# Tuning a nanobody against a phage head-to-tail stopper

The target is a head-to-tail stopper protein from an unclassified tailed bacteriophage (Caudoviricetes), and the sequence used may be just one domain of it.

Target sequence: MLTSTTTRERIELVPGVPQLDSYGEPTTSHIFDPSRASRITRAKLARPSSSLREVEGFTLADNEAVLIVLRRFRPEGPYRIRADGVIWEPVSDPIVRQSLASGILTAVKLQTTPARPA

The binder is a 113-residue nanobody, numbered sequentially rather than by an antibody scheme.

Starting design: DVQLQASGGGSVQAGGSLRLSCVASQNLDSFYYLGWYRQVPGSQRERVALIDDDKTYYAGSVEGRFTISRDNAKNSIYLQMNNLKPEDSAVYYCRAIGSKSYWGQGTQVTVSS

The predicted pose of the binder on its target:
């Protein structure tokens, strides 16, 4: 059983909308449009503590976290994660794990840096 | 996988009209941009018209003469082309841009003077 507070945590996928050039061709630049955000169900955000720096095989700095989703989770294209009023950037590929006891989960290392207020 | 089926091309005299249609295999709201492009042999494919939610964009050469529209219930995109000119002759392609870009097979428009 996931002991996460998923019913109380609002974790959202903010998709990257490709910007188009003057010829109407998609570029590598993306705008992350909050109006297109959608809730990620069965998800939790795991942050490091003073006594626990390793989560799901990632060693986490203070500006890092792990998104854990209790299913396969592989967004197509660039995205951001909005949680607790903070925008997180994924800095790892999704890692899908499979166990008999807990079923499938996906872990993604997230980071928030220069955009985070001091 | 997304499929787009374009139709409605043909031959017409200058000053005439044609309406192109494009049917998508899935709901249009799953895309960020929908549009029509055209290509003459030996040239780059150019954007003719694009729709982004409620906002439309047109190439300067077609503005005022062409109108892009969508019908979400029919998963369809349209291009109404009025006052056609010989320089509008091309293969017209519909396109849907989401996380990936998808193209229709094209439909020939030929405008005789």
């Amino acid at each position: 059983m996931l002991t996460s507070t998923t019913t109380r945590e609002r974790i959202e996928l903010v998709p990257g909308v490709p910007q188009l050039d003057s010829y109407g061709e998609p570029t590598t630049s993306h705008i992350f449009d909050p109006s297109r955000a959608s809730r990620i169900t069965r998800a939790k955000l795991a942050r490091p503590s003073s006594s626990l720096r390793e989560v799901e095989g990632f060693t986490l700095a203070d500006n890092e976290a792990v998104l854990i989703v209790l299913r396969r989770f592989r967004p197509e294209g660039p995205y951001r994660i909005r949680a607790d009023g903070v925008i997180w950037e994924p800095v790892s590929d999704p890692i899908v794990r499979q166990s008999l006891a807990s079923g499938i989960l996906t872990a993604v290392k997230l980071q928030t840096t220069p955009a985070r207020p001091a | 996988d997304v499929q787009l089926q374009a139709s409605g091309g043909g031959s017409v005299q200058a000053g005439g009209s044609l309406r192109l249609s494009c049917v998508a295999s899935q709901n249009l709201d799953s895309f960020y941009y929908l549009g029509w492009y055209r290509q003459v042999p030996g040239s780059q494919r150019e954007r003719v018209a694009l729709i982004d939610d409620d906002k439309t964009y047109y190439a300067g050469s077609v503005e005022g003469r062409f109108t892009i529209s969508r019908d979400n219930a029919k998963n369809s995109i349209y291009l109404q082309m009025n006052n056609l000119k010989p320089e509008d002759s091309a293969v017209y392609y519909c396109r849907a841009i989401g996380s990936k870009s998808y193209w229709g097979q094209g439909t020939q428009v030929t405008v005789s003077s």

The site is mostly loop, comprising much of the target's P15–P26 stretch along with H30, R36 and E76–P78. All structures and effects here come from structure prediction, and no binding was measured. Mutations always refer to the nanobody, and each design is compared with the current lead, initially the starting design.

## 1. Y33F + R95K

Y33, in CDR1, packs against the target's V17 and L20 and hydrogen-bonds to the P18 backbone. R95, in CDR3, hydrogen-bonds to the target's G24 backbone and forms a salt bridge with E25.

The calculation strongly disfavors this design and finds no reliable pose. Phenylalanine lacks tyrosine's hydroxyl, and lysine keeps arginine's charge but offers fewer hydrogen-bonding directions. Either loss could matter.

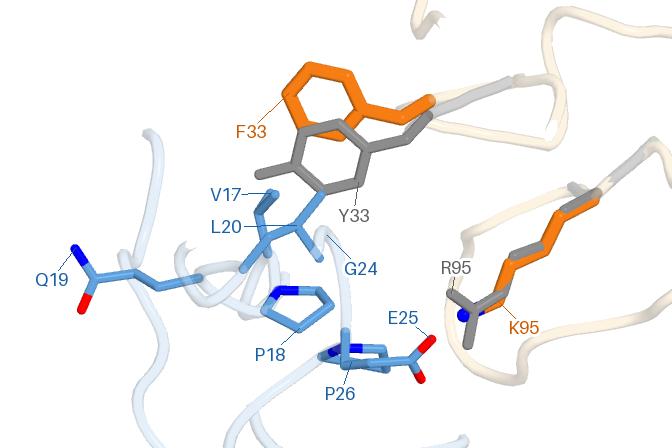
Y33F + R95K overlaid on the earlier pose near V17–L20 and G24–P26, with old side chains gray, new ones orange and target residues blue. Each close-up shows one of several predicted models, with close polar atoms joined by dashes; a bond that most other predictions lack is treated as absent in the text.

## 2. F31W + Y33H + R95Y

F31, in CDR1, only grazes the target's R36, while Y33 and R95 hold its P18 and G24 backbones.

The predicted effect is strongly negative, with no dependable placement. Histidine may be too short to stand in for Y33, and tyrosine at 95 cannot form the salt bridge.

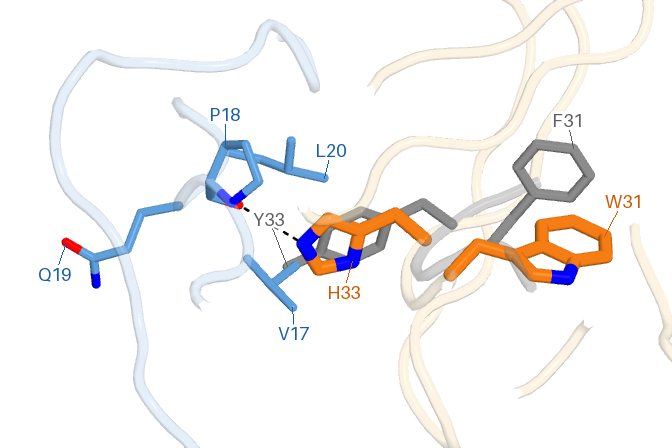
Y33H and F31W, with the target's V17–L20.

## 3. Y33S + K100R

Y33 lies against the target's V17 and L20, and K100, in CDR3, brushes E76.

The modelled interaction gets much weaker and the pose becomes uncertain. K100R is conservative, so suspicion falls on serine, whose hydroxyl comes without tyrosine's reach or packing surface.

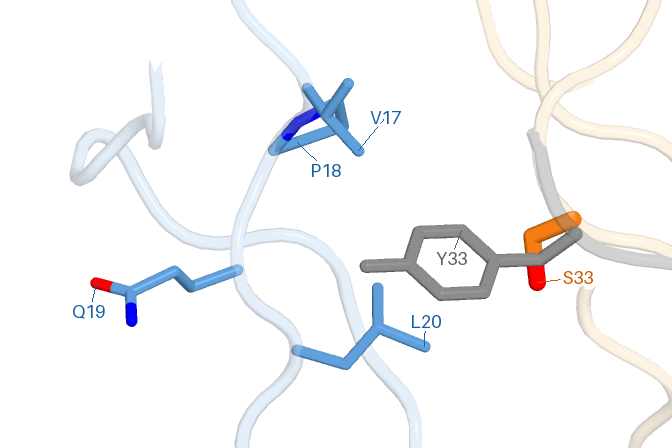
Y33S overlaid on the earlier pose beside the target's V17–L20.

## 4. Y32L + K100D

Y32, in CDR1, rests on the target's V17, P18 and R36. K100 is at the fringe, near E76.

This pair is predicted to be highly deleterious, leaving no trustworthy pose. Leucine lacks the flat ring that suits proline and arginine, and aspartate may repel E76.

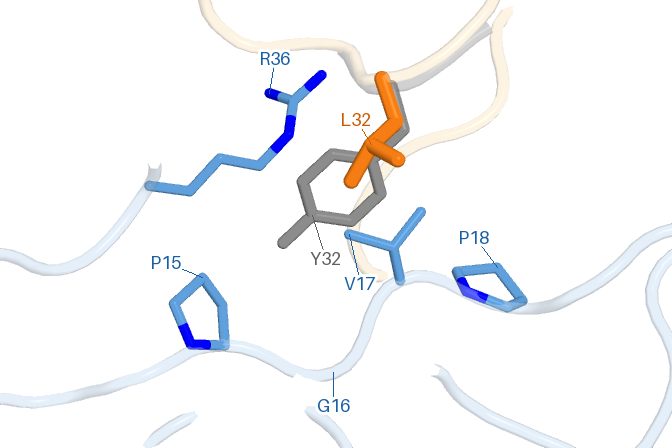
Y32L overlaid on the earlier pose near the target's P15–P18 and R36.

## 5. I97N + S99Y

In CDR3, I97 lightly touches the target's P18, L20, G24 and P26, while S99 packs against E76 and hydrogen-bonds to it.

The design is predicted to bind far more weakly and has no settled pose. Asparagine puts a polar group in greasy surroundings, and tyrosine adds considerable bulk. This design alone cannot separate the two effects.

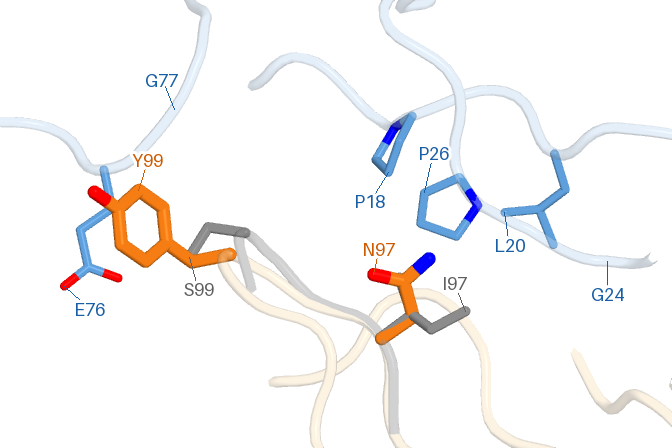
S99Y + I97N overlaid on the earlier pose among the target's P18, L20, G24, P26, E76 and G77.

## 6. Y32M + D52Y

Y32 covers the target's V17, P18 and R36, and D52, in CDR2, has marginal contact with R36.

The calculation strongly disfavors the pair and cannot place it reliably. Flexible methionine may be a poor substitute for a ring, and D52Y removes a negative charge near the arginine.

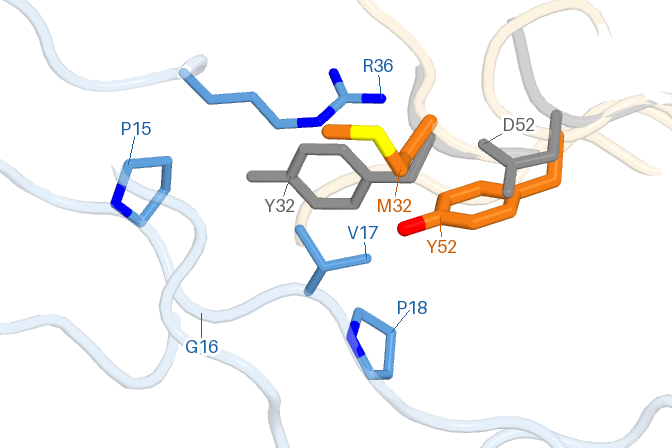
Y32M + D52Y overlaid on the earlier pose near the target's P15–P18 and R36.

## 7. Y33F + D52V + I97T

Y33 bonds to the target's P18 backbone, D52 skirts R36, and I97 sits loosely by L20 and P26.

The predicted effect is again strongly negative, without a credible pose. The missing hydroxyl at 33 is a recurring suspect, though a charge and some hydrophobic surface disappear too.

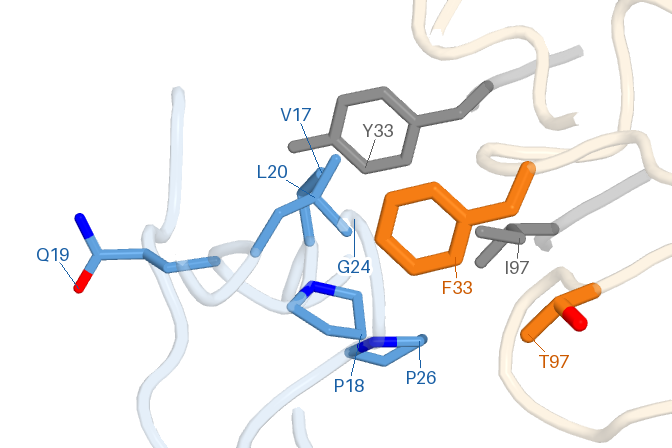
Y33F and I97T, with the target's V17–L20, G24 and P26.

## 8. Y32W + Y33A + K100Y

The neighboring tyrosines together cover the target's V17, P18, L20 and R36, whereas K100 hardly reaches E76.

The modelled interaction weakens sharply, and no clear pose emerges. Alanine gives up both the packing and the hydrogen bond at 33, which could mask whatever tryptophan does at 32.

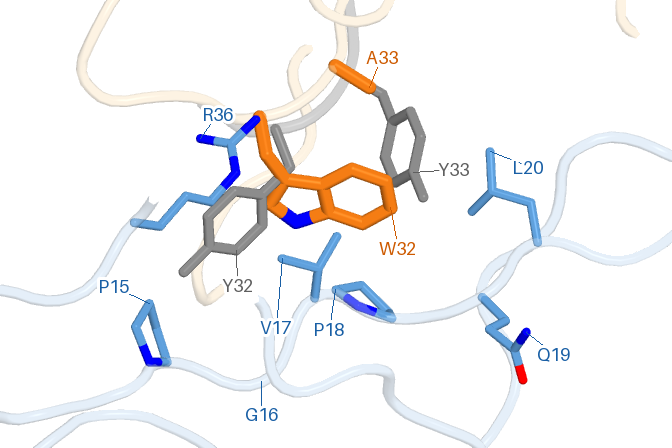
Y32W and Y33A overlaid on the earlier pose near the target's P15–L20 and R36.

## 9. F31Y + L50I + I97T

All three original residues make only glancing contacts: F31 with the target's R36, L50 (CDR2) with L20, and I97 with the P18–P26 stretch.

The combination is predicted to be highly deleterious, and its pose is unreliable. Such light contacts do not explain the loss, although this is another design with a polar residue at 97.

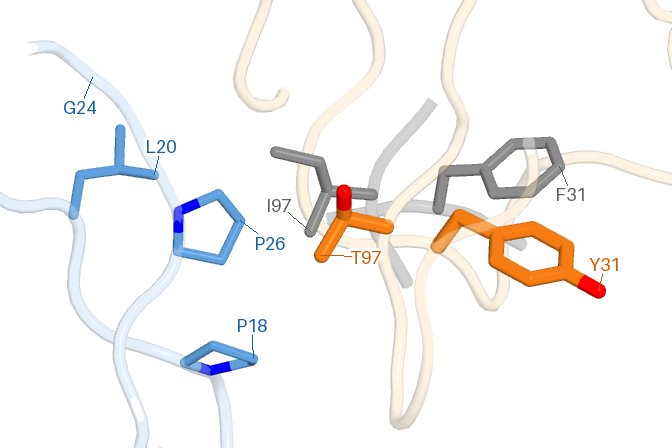
I97T and F31Y, with the target's P18, L20, G24 and P26.

## 10. Y32T + L50A + G98T

Y32 packs on the target's V17, P18 and R36. L50 just reaches L20, and G98, in CDR3, just reaches P18.

Predicted binding is much weaker, with no convincing pose. Losing the ring at 32 is a plausible cause, though replacing glycine could also strain CDR3.

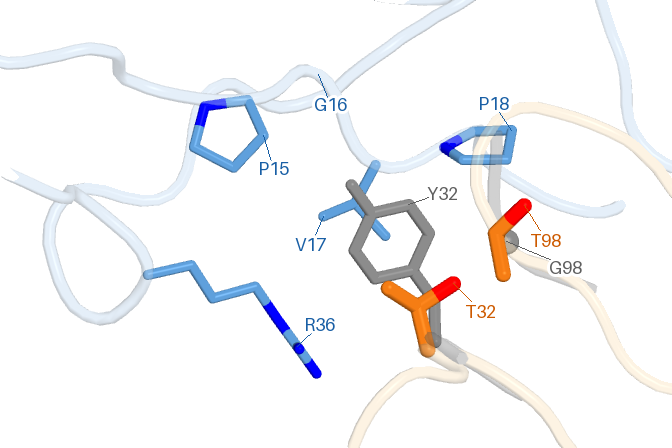
Y32T and G98T overlaid on the earlier pose near the target's P15–P18 and R36.

## 11. Y32F + D52E

Y32 lies on the target's V17, P18 and R36, with D52 at the edge of that arginine.

The calculation favors this design, and it becomes the current lead. F32 keeps the same packing partners, E52 makes no consistent contact, and the binder's L50 now packs on the target's L20. The hydroxyl at 32 appears dispensable, but neither mutation can be credited alone.

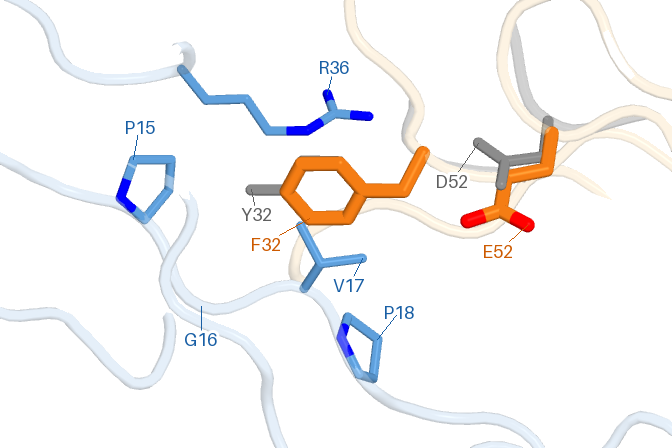
Y32F + D52E, with the target's P15–P18 and R36.

## 12. Y33T + L50V

In the current lead, Y33 packs on the target's V17, P18 and L20 and retains its backbone hydrogen bond. L50 also leans on L20.

The predicted effect is strongly negative, and no reliable pose remains. Both replacements are shorter, probably leaving L20 uncovered and the P18 backbone out of reach.

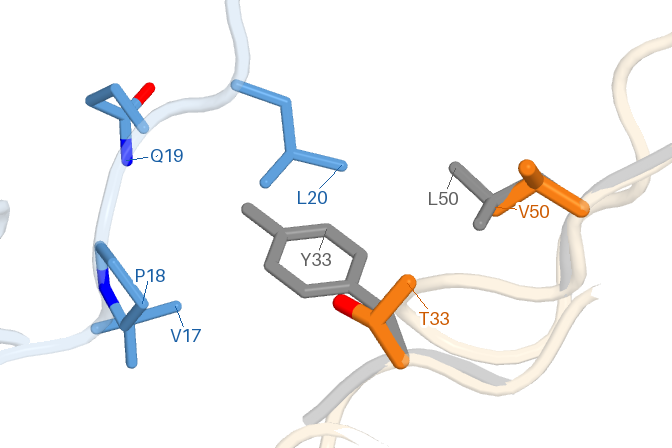
Y33T + L50V overlaid on the earlier pose beside the target's V17–L20.

## 13. Y33W + D53G

Y33 grips the target's V17, P18 and L20, and D53, in CDR2, forms a salt bridge with R36.

This design is predicted to bind more tightly and takes over as the current lead. W33 packs on V17 and L20 and still bonds to the P18 backbone, presumably through its indole NH. G53 scarcely touches R36, but E52 picks up the salt bridge. F32 extends to the target's P15, while L50 loses its packing on L20. Tryptophan probably fits because, like tyrosine, it combines a broad ring with a far-reaching donor.

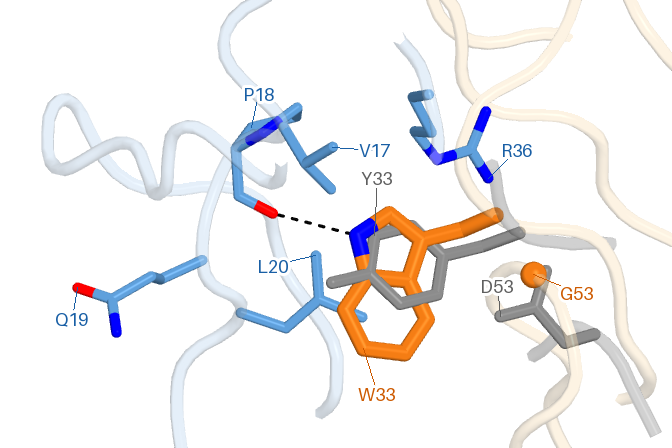
Y33W + D53G, with the target's V17–L20 and R36.

## 14. F32Y + W33Y + S99T

F32 packs on the target's P15, V17, P18 and R36, and its backbone hydrogen-bonds to R36. W33 holds V17, L20 and the P18 backbone, and S99 bonds to E76.

The modelled interaction gets weaker. Y33 keeps the P18 bond, T99 behaves like serine, and L50 returns to L20. However, Y32 lacks the P15 contact and the R36 hydrogen bond, and the E52 salt bridge disappears, suggesting that the tyrosines seat the binder less well around R36.

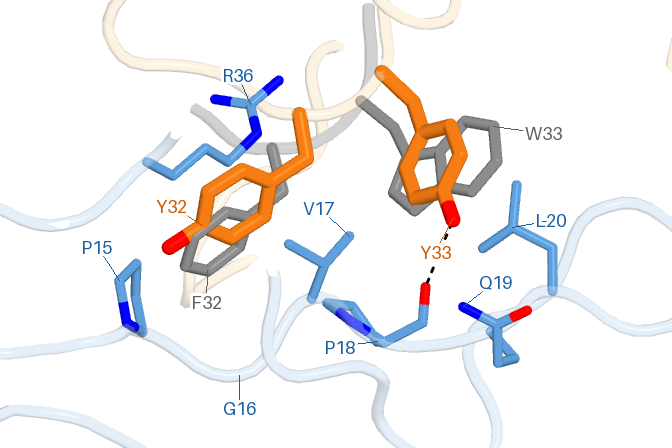
F32Y and W33Y, with the target's P15–L20 and R36.

## 15. S30R + G98S + S99Y

Neither S30, in CDR1, nor G98 has a lasting target contact here. S99 engages only the target's E76.

The trio is predicted to be beneficial and becomes the current lead. Y99 packs along the target's G16, E76, G77 and P78 and hydrogen-bonds to the backbones of G16 and P78. I97 now packs on L20, while R30 makes no regular contact and S98 merely grazes P18.

Y99 is the likeliest contributor, since glycines leave backbone exposed for a ring to lie against. Its poor showing in design 5 may therefore reflect I97N or the earlier background.

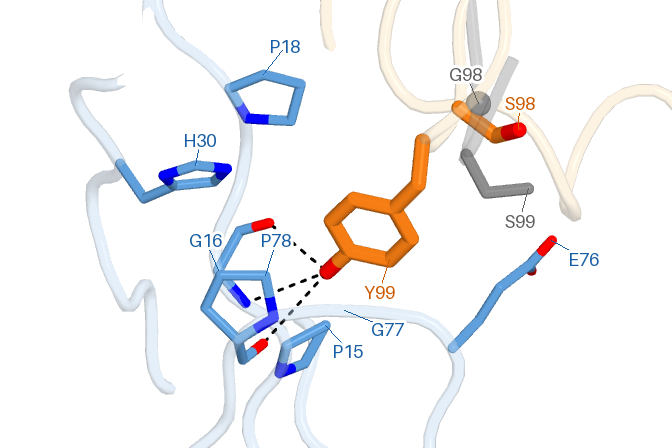
S99Y and G98S, with the target's P15, G16, P18, H30 and E76–P78.

## 16. F31L + W33Y

F31 still only brushes the target's R36. W33 packs on L20 and bonds to the P18 backbone.

The calculation disfavors this pair. L31 remains peripheral, Y33 keeps the hydrogen bond and packs on V17, P18 and L20, and the binder's R47 and L50 gain packing. Yet E52 loses its salt bridge, Y37 its packing on the target's G24, and I97 its packing on P26. The ring at 33 may influence how the whole binder sits.

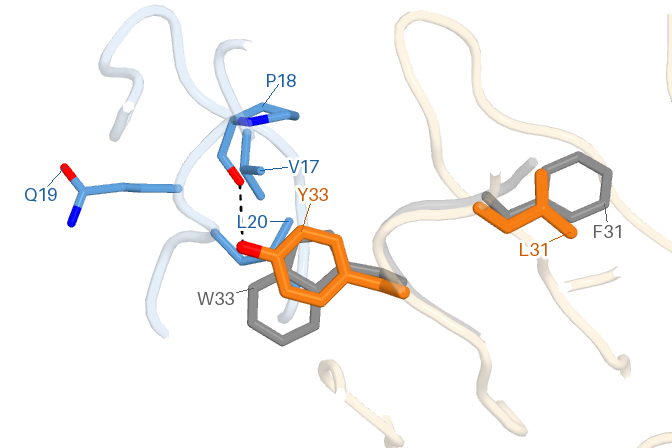
W33Y + F31L, with the target's V17–L20.

## 17. F32Y + Y99S

F32 spans the target's P15, V17, P18 and R36, while Y99 links G16 with E76–P78.

The predicted effect is negative. Y32 loses R36, S99 falls back to E76 alone, and I97 no longer packs on L20. This supports a role for the ring at 99, although F32Y may share the cost.

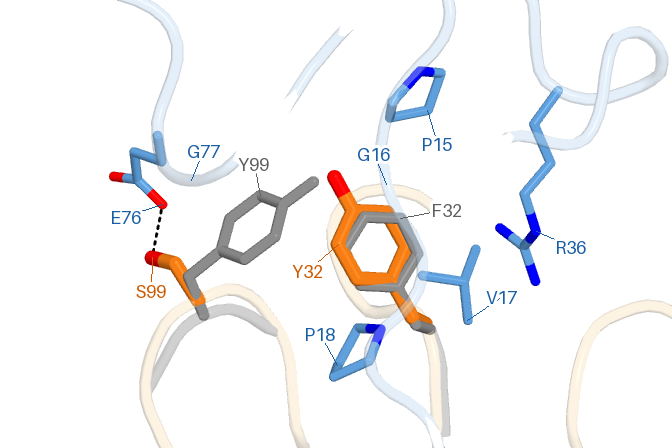
F32Y + Y99S, with the target's P15–P18, R36, E76 and G77.

## 18. F32Y + W33V

F32 packs on the target's P15, V17, P18 and R36, and W33 holds L20 and the P18 backbone.

Binding is predicted to be far weaker, with no dependable pose. Other designs carrying F32Y keep theirs, which points to valine: it is hydrophobic, but short and without a side-chain donor.

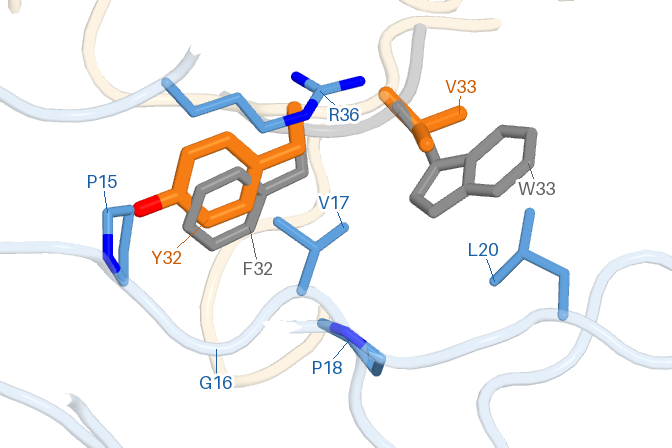
F32Y + W33V overlaid on the earlier pose near the target's P15–P18, L20 and R36.

## 19. W33Y + G53D

W33 contacts the target's P18 backbone and L20, and G53 makes only faint contact with R36.

The modelled interaction gets weaker. Y33 keeps the hydrogen bond and packs on V17 and L20, while Y99 gains P18 and the binder's R47 replaces Y37 in packing on G24. D53 takes the R36 salt bridge from E52 but sits near the target's own D33. Repulsion between those aspartates may add to any cost of losing tryptophan.

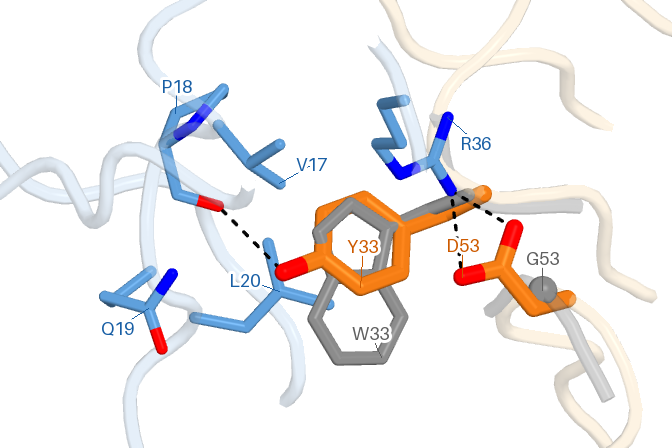
W33Y + G53D, with the target's V17–L20 and R36.

## What this target wants from a binder

The best design overall is design 15, carrying S30R + Y32F + Y33W + D52E + D53G + G98S + S99Y. It is predicted to bind far more tightly than the starting design, though its modelled interface is only moderately confident.

Final design: DVQLQASGGGSVQAGGSLRLSCVASQNLDRFFWLGWYRQVPGSQRERVALIEGDKTYYAGSVEGRFTISRDNAKNSIYLQMNNLKPEDSAVYYCRAISYKSYWGQGTQVTVSS

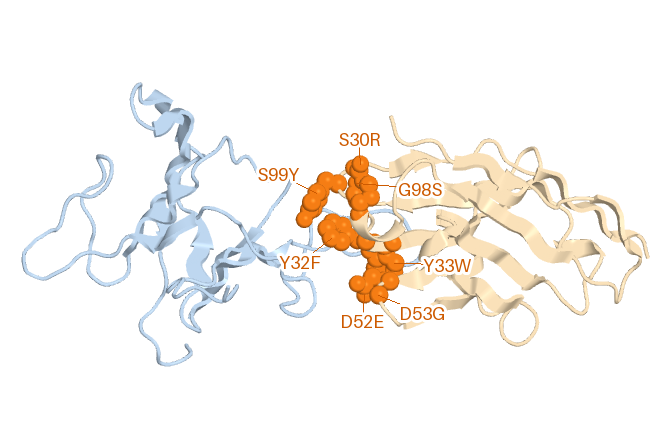
The final complex, with the target pale blue, the binder pale orange and side chains that differ from the start as orange spheres.

The predictions favor three aromatic anchors: phenylalanine at 32 against the target's P15, V17, P18 and R36; tryptophan at 33 on L20, bonding to the P18 backbone; and tyrosine at 99 between G16 and E76–P78. Around them, the favored design uses hydrophobic I97 on the target's L20 and P26, framework Y37 and R95 for the G24 backbone, R95 for E25, and E52 for R36.

The predictions disfavor side chains at 33 that are short or lack a donor, non-aromatic residues at 32, polar residues at 97, and replacing R95. With E52 present, glycine looks preferable at 53 to an acid near the target's D33. Every mutation was tested in combination, so these preferences remain inferences.